Minibinder mutants against a bacterial helix-turn-helix domain-containing protein

Target sequence: MHNPLLTTKQAAQILGVSIAFLERDRWAGARVPFVKIGSRAVRYRHSDLLAYIESCTHYSTSEY

Starting binder sequence: SLKEELIEDVVEEIFDELPDIIRKVLKKLGKENEELIDLLFDIMGEYVEQFIEEVEENLDELSEEEIVEIGKEYFKKILPVLIRVILNY

Predicted structure:
């Protein structure tokens, strides 16, 4: 599957962050988009994680 | 697998309920601030990682019902720890 739905644990591993990072992100106003399946299941599209990484990418430490 | 999805569901239930309880406590005590909120989320994350490790190491031996029960035990453990951290901050 080219764009699998990932658990919070799997998404955190891809981003190199803790599970708590993504939980806080969703709680505070999600900057990483997520999908709710039913009433409780939270998943992340792999493509959304890649887009988030791109949005955080800097090419020089002198950038704003 | 169904057990791995159940683990995630238990984790999400913990993170649905605890932060809202904690925010209410922080507001009532006048202690709502970003550094304390970060610390509380880090503590929750540490306990959740322990939950995941415990269940995954015993995955073949644990029933779905046992996984849920372990999750409830962790929830009961986490809340008083968070409250103590808030009170001592």
């Amino acid at each position: 599957m080219h764009n699998p739905l990932l658990t919070t644990k799997q998404a955190a591993q891809i981003l190199g962050v803790s599970i708590a990072f993504l939980e806080r992100d969703r709680w505070a106003g999600a900057r990483v988009p997520f999908v709710k399946i039913g009433s409780r299941a939270v998943r992340y599209r792999h493509s959304d994680l890649l887009a988030y990484i791109e949005s955080c990418t800097h090419y020089s430490t002198s950038e704003y | 697998s169904l057990k791995e999805e159940l683990i995630e569901d238990v984790v999400e239930e913990i993170f649905d309920e605890l932060p809202d309880i904690i925010r209410k406590v922080l507001k009532k005590l006048g202690k709502e601030n970003e550094e304390l909120i970060d610390l509380l989320f880090d503590i929750m994350g540490e306990y959740v990682e322990q939950f995941i490790e415990e269940v995954e190491e015993n995955l073949d031996e644990l029933s779905e019902e046992e996984i849920v029960e372990i999750g409830k035990e962790y929830f009961k453990k986490i809340l008083p720890v968070l409250i103590r951290v808030i009170l001592n901050y």

All structures and outcomes here were computed rather than measured, with the effect of each change inferred from the predicted interface.

Mutant 1. Aspartate in place of Glu13 and lysine in place of Leu87 seemed, in the prediction, to help binding. Glu13, on the binder's first helix, had made no steady contact, whereas the shorter Asp13 formed a salt bridge with target Arg40, a loop residue. Position 87, on the third helix, stayed clear of the target. The bridge was the likelier cause, though neither change was tried alone. This mutant became the template, the best design so far and the base for further changes.

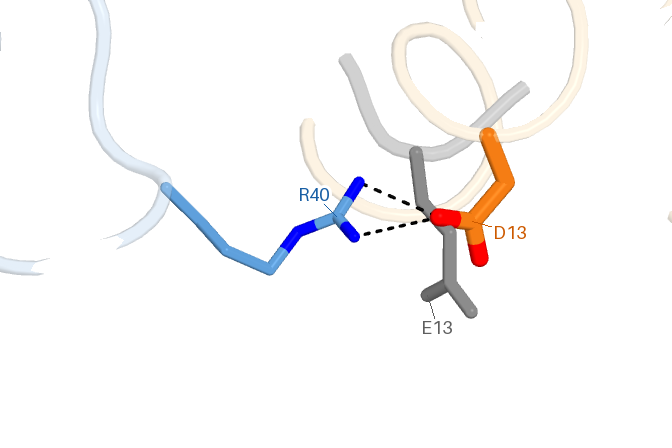
Aspartate in place of Glu13 near target Arg40, with the old side chain gray, the new one orange and target residues blue. Throughout, dashed lines are the polar contacts of just the one model drawn; only those that persist from model to model count as bonds in the text.

Mutant 2. With histidine in place of Phe15, on the first helix, the binder was predicted to bind far more loosely. The phenyl ring had rested against Ala20 and Glu23 on a target helix, and the mutant could not be placed reliably on the target. Histidine's smaller, more polar ring probably covered that patch poorly. The template kept Phe15.

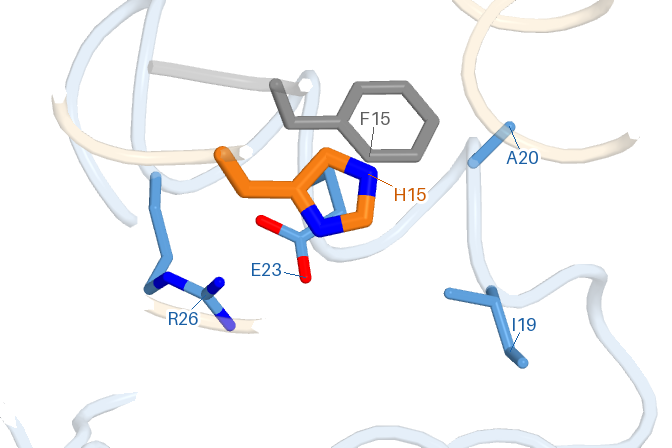
Histidine in place of Phe15, with target Ile19, Ala20, Glu23 and Arg26.

Mutant 3. Glutamate in place of Asp16 and glycine in place of Pro19, both on the first helix, gave a predicted gain in affinity. Position 16 gave up its salt bridge with target Arg40. Pro19 had lain against target Trp27, whereas Gly19 hydrogen-bonded to it through the backbone, and binder Arg23 gained a hydrogen bond to the Trp27 backbone. Removing the proline ring may have let the helix settle closer, but the two changes were not separated. Both entered the template.

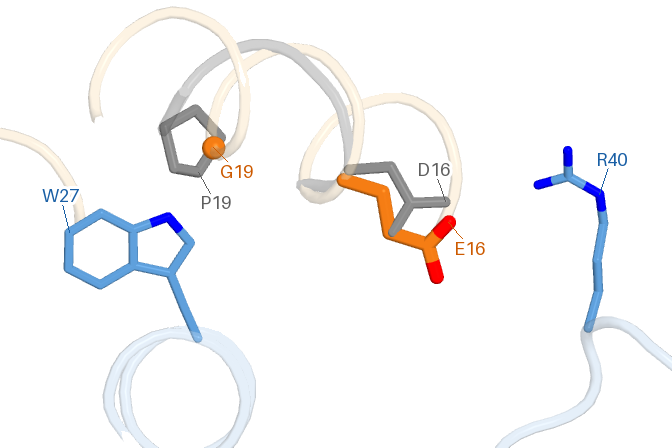
Glycine in place of Pro19 and glutamate in place of Asp16, with target Trp27 and Arg40.

Mutant 4. The model suggested that arginine in place of Phe15, together with methionine in place of Glu49, greatly hindered recognition of the target. No dependable binding mode emerged. Glu49, on the second helix, had had no steady partner, so suspicion fell on position 15. Arginine could in principle pair with target Glu23, but a flexible, charged chain was presumably a poor substitute for the ring. Neither change was kept.

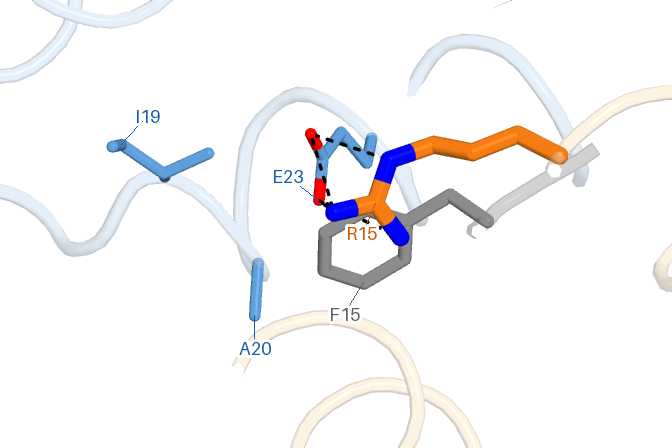
Arginine in place of Phe15, with target Ile19, Ala20 and Glu23.

Mutant 5. With tyrosine in place of Asp38, on the second helix, predicted binding stayed put. The aspartate had formed a salt bridge with target Arg24, and the tyrosine instead lay against that arginine and hydrogen-bonded to it. The new contacts apparently made up for the lost charge pairing without improving on it. Asp38 remained in the template.

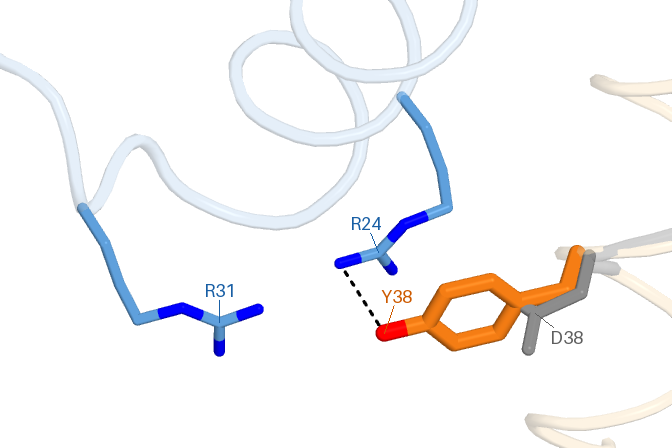
Tyrosine in place of Asp38, with target Arg24 and Arg31.

Mutant 6. Histidine in place of Phe15, combined with tryptophan in place of Gly19, seemed to hurt modelled binding badly. The arrangement of the complex became uncertain. A bulky indole could have crowded target Trp27 where the glycine backbone had bonded to it, but His15 alone had already caused a large loss, so little could be learned about the tryptophan. The template was unchanged.

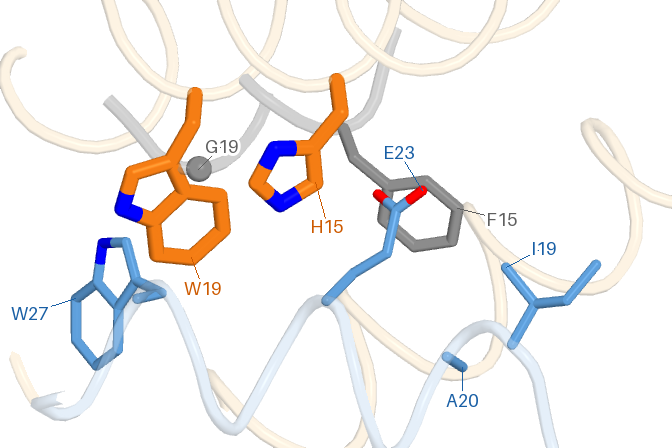
Histidine in place of Phe15 and tryptophan in place of Gly19, with target Ile19, Ala20, Glu23 and Trp27.

Mutant 7. Given tyrosine in place of Phe15, the binder was expected to bind about as before. Tyr15 covered target Ala20 and Glu23 just as phenylalanine had. Set beside the histidine result, this suggested that the site needed a six-membered aromatic ring and could tolerate an added hydroxyl. The template retained phenylalanine.

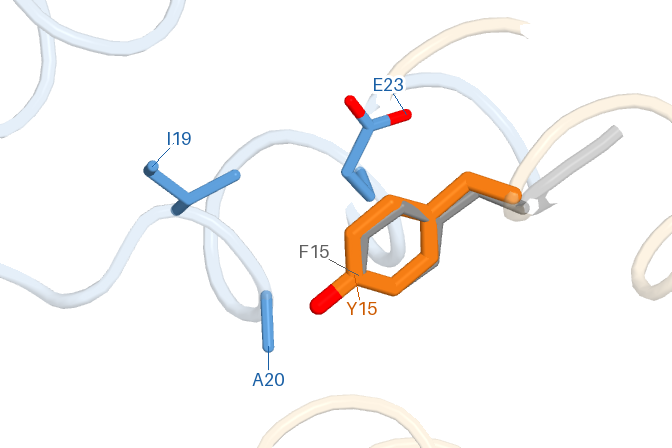
Tyrosine in place of Phe15, with target Ile19, Ala20 and Glu23.

Mutant 8. Valine in place of Phe41, on the second helix, brought a large loss of predicted affinity. Phe41 had nestled against target Glu23, Arg24 and Trp27, and without it the model found no convincing way to dock the binder. Valine is hydrophobic too, but it was probably too short to span those residues and lacked a flat face to lay against them. The change was dropped.

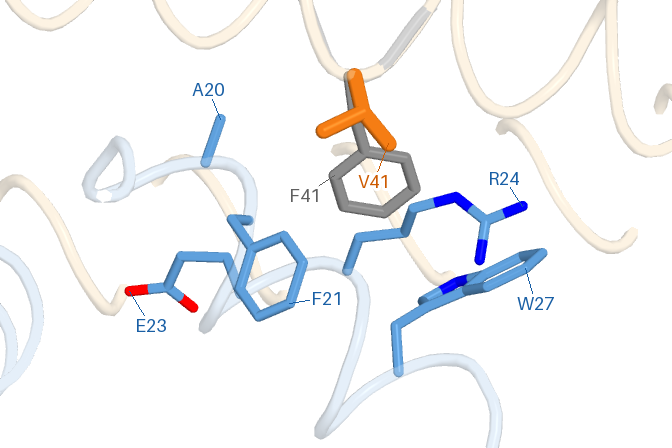
Valine in place of Phe41, laid onto the template's pose, with target Ala20, Phe21, Glu23, Arg24 and Trp27.

Mutant 9. According to the model, threonine in place of Glu8 and methionine in place of Phe41 severely weakened recognition. The binder's position on the target was again unresolved. Glu8, on the first helix, had touched target Thr7, so both changes altered interface residues and neither could be blamed alone. The result was at least consistent with position 41 needing its ring. Neither change was carried forward.

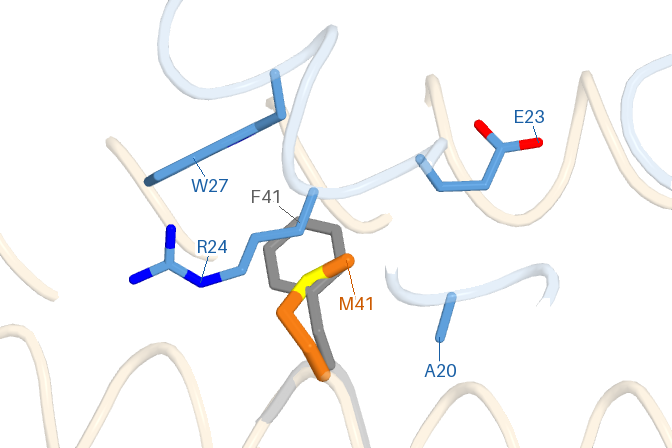
Methionine in place of Phe41, laid onto the template's pose, with target Ala20, Glu23, Arg24 and Trp27.

Mutant 10. With aspartate in place of Glu12, on the first helix, predicted binding went up. Asp12 preserved the hydrogen bond to target Thr8 and the salt bridge with target Arg26, and it remained near the like charge of target Glu23. It also packed against Val42 on a target strand. Nearby, binder Glu5 and Asp9 gained salt bridges with target Arg43, and binder Glu8 came to rest on target Lys9. The shorter acid may have drawn this end of the helix closer to the target. This mutant became the template.

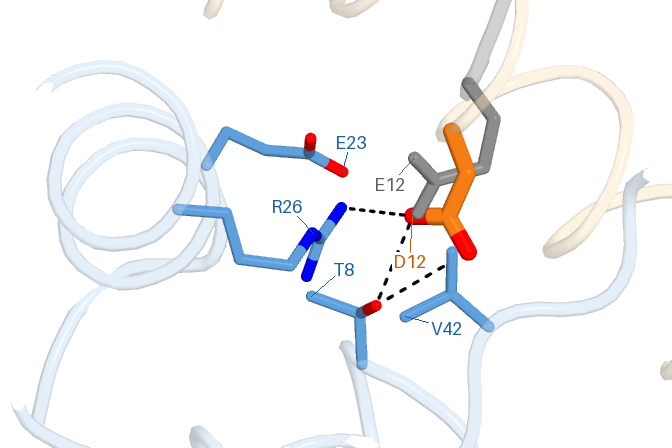
Aspartate in place of Glu12, with target Thr8, Glu23, Arg26 and Val42.

Mutant 11. Arginine in place of Glu8 and leucine in place of Asp38 appeared to harm predicted binding. Arg8 still touched target Thr7 and Lys9, but it put a positive charge beside the lysine, and binder Glu56 lost its salt bridge with that residue. Leu38 leaned on target Arg24 without being able to form a salt bridge or, like tyrosine, a side-chain hydrogen bond. Either change could have contributed, and both were discarded.

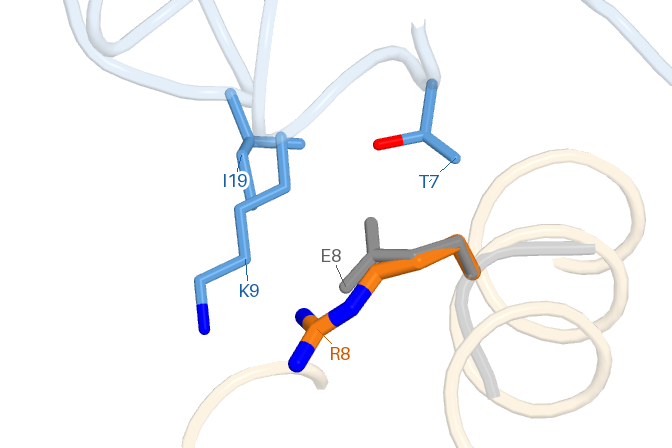
Arginine in place of Glu8, with target Thr7, Lys9 and Ile19.

Mutant 12. Carrying aspartate in place of Phe15, the binder was predicted to hold the target much more loosely. The model could not settle on a bound pose. Aspartate removed the ring that had covered target Ala20 and Glu23, and would have set a negative charge near that glutamate. Although shorter acids had featured in earlier gains on this helix, this site appeared to need nonpolar bulk. Phe15 stayed.

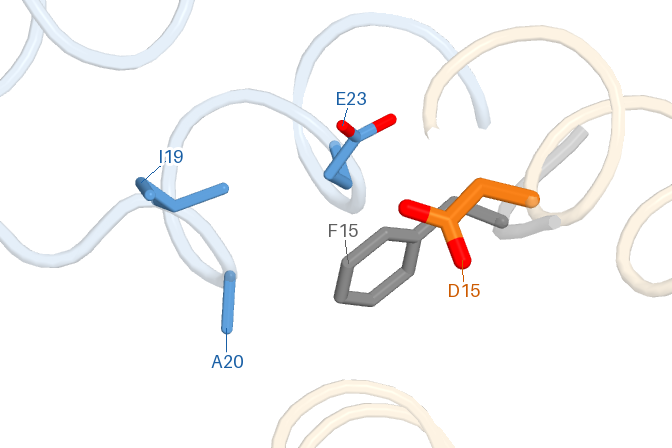
Aspartate in place of Phe15, with target Ile19, Ala20 and Glu23.

Mutant 13. Glutamate in place of Val68, on the third helix, produced a gain in computed affinity. The valine had made no lasting contact, while the longer, charged glutamate reached target Arg40 and formed a salt bridge. Binder Glu16 lost a bridge it had meanwhile acquired with target Lys36, evidently an affordable trade. Engaging Arg40 from another helix probably steadied the interface. Glu68 joined the template.

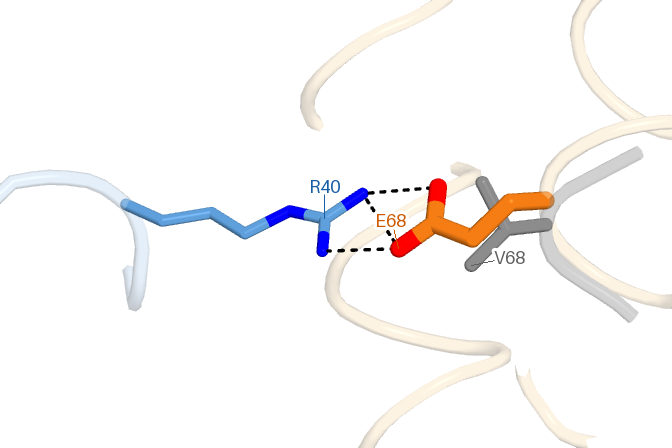
Glutamate in place of Val68, with target Arg40.

Mutant 14. The model indicated that lysine in place of Glu8 strongly hindered recognition of the target. Lys8 still lay against target Thr7 and Lys9, but the glutamate's hydrogen bond to the Lys9 backbone was gone. Lysine cannot accept a hydrogen bond with its side chain, and its charge was probably unwelcome near another lysine, as with Arg8 in mutant 11. The template kept Glu8.

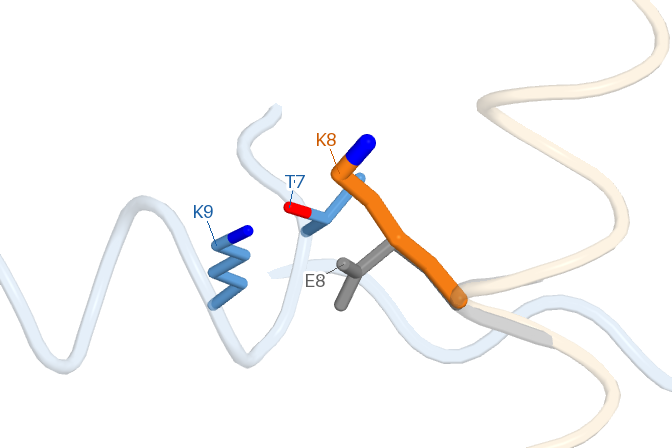
Lysine in place of Glu8, with target Thr7 and Lys9.

Mutant 15. With glutamine in place of Glu5, near the start of the first helix, predicted binding held level. The salt bridge with target Arg43 gave way to a glancing contact. That bridge seemed dispensable, perhaps because binder Asp9 also paired with Arg43 in the template. The change was not taken up.

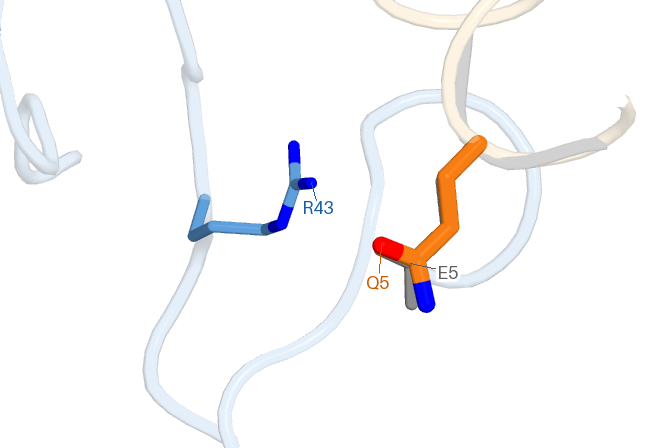
Glutamine in place of Glu5, with target Arg43.

Mutant 16. Aspartate in place of Glu34, on the second helix, seemed not to matter for modelled binding. Both acids formed a salt bridge with target Arg24. Unlike position 12, this one appeared indifferent to side-chain length, possibly because the flexible arginine could meet either. Glu34 was retained.

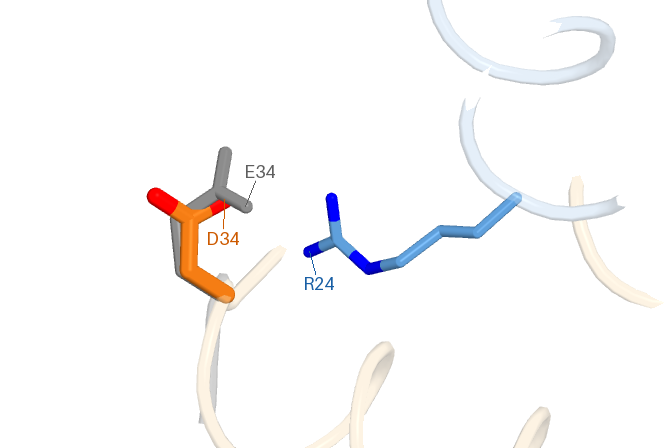
Aspartate in place of Glu34, with target Arg24.

Mutant 17. With glutamate in place of Lys28, late in the first helix, the binder was expected to bind much as the template did. Neither residue made steady contact with the target. Extra negative charge apparently offered nothing without a partner in reach, and the template stayed as it was.

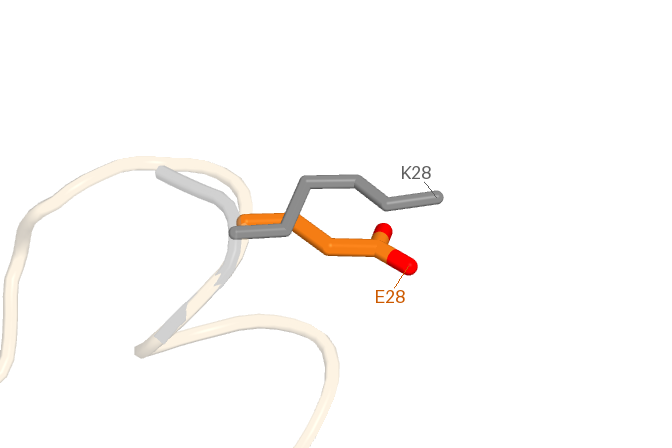
Glutamate in place of Lys28, with no target residue close enough to be drawn.

Mutant 18. Asparagine in place of Glu53 and valine in place of Glu68 led to a predicted loss of affinity. Position 53, on the second helix, had no steady target contact either way. Restoring Val68 removed its position's salt bridge with target Arg40, and binder Asp9 and Asp13 lost their hold on that arginine as well. Together with mutant 13, this suggested that Glu68 helped keep Arg40 among the acids of the first helix. Neither change was kept.

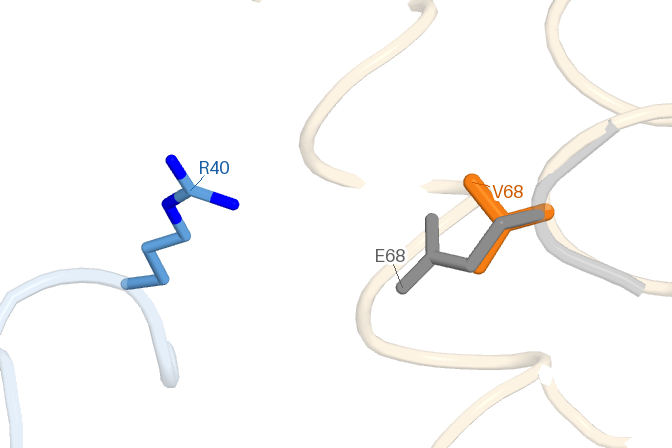
Valine in place of Glu68, with target Arg40.

The best design overall was mutant 13, which carried Asp12, Asp13, Glu16, Gly19, Glu68 and Lys87 as changes from the start. Its interface was modelled with confidence, and it was predicted to bind far better than the starting binder.

Final binder sequence: SLKEELIEDVVDDIFEELGDIIRKVLKKLGKENEELIDLLFDIMGEYVEQFIEEVEENLDELSEEEIEEIGKEYFKKILPVLIRVIKNY

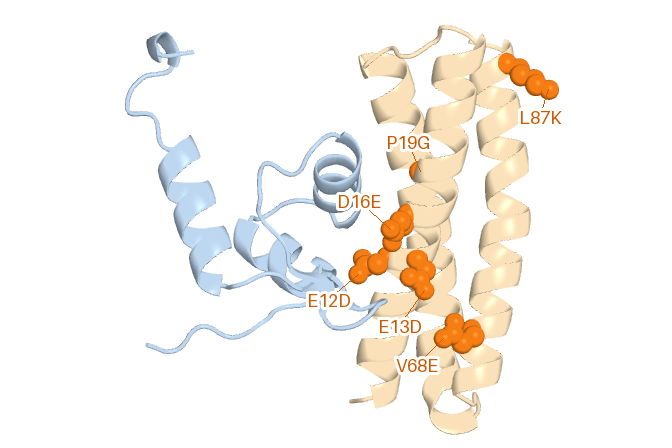
The whole final complex, with the target pale blue, the binder pale orange and the side chains that differ from the start as orange spheres.

The predictions favored a binder with an aromatic core ringed by acids. Position 15 needed phenylalanine or tyrosine over target Ala20 and Glu23, and position 41 did best with phenylalanine against target Glu23, Arg24 and Trp27. Binder Gly19, Arg23 and Ile37 also met Trp27, though glycine's benefit was never isolated.

Around this core, the model favored acids placed within reach of the target's basic residues: a short aspartate at 12 for Arg26 and Thr8, Asp13 and Glu68 for Arg40, Asp9 for Arg40 and Arg43, and Glu8 against Lys9. Positions 5, 34 and 38 were more forgiving, accepting glutamine, aspartate and tyrosine respectively. The changes to avoid, on these predictions, were small polar or charged residues at 15, loss of the ring at 41, positive charge at 8 and removal of the acid at 68.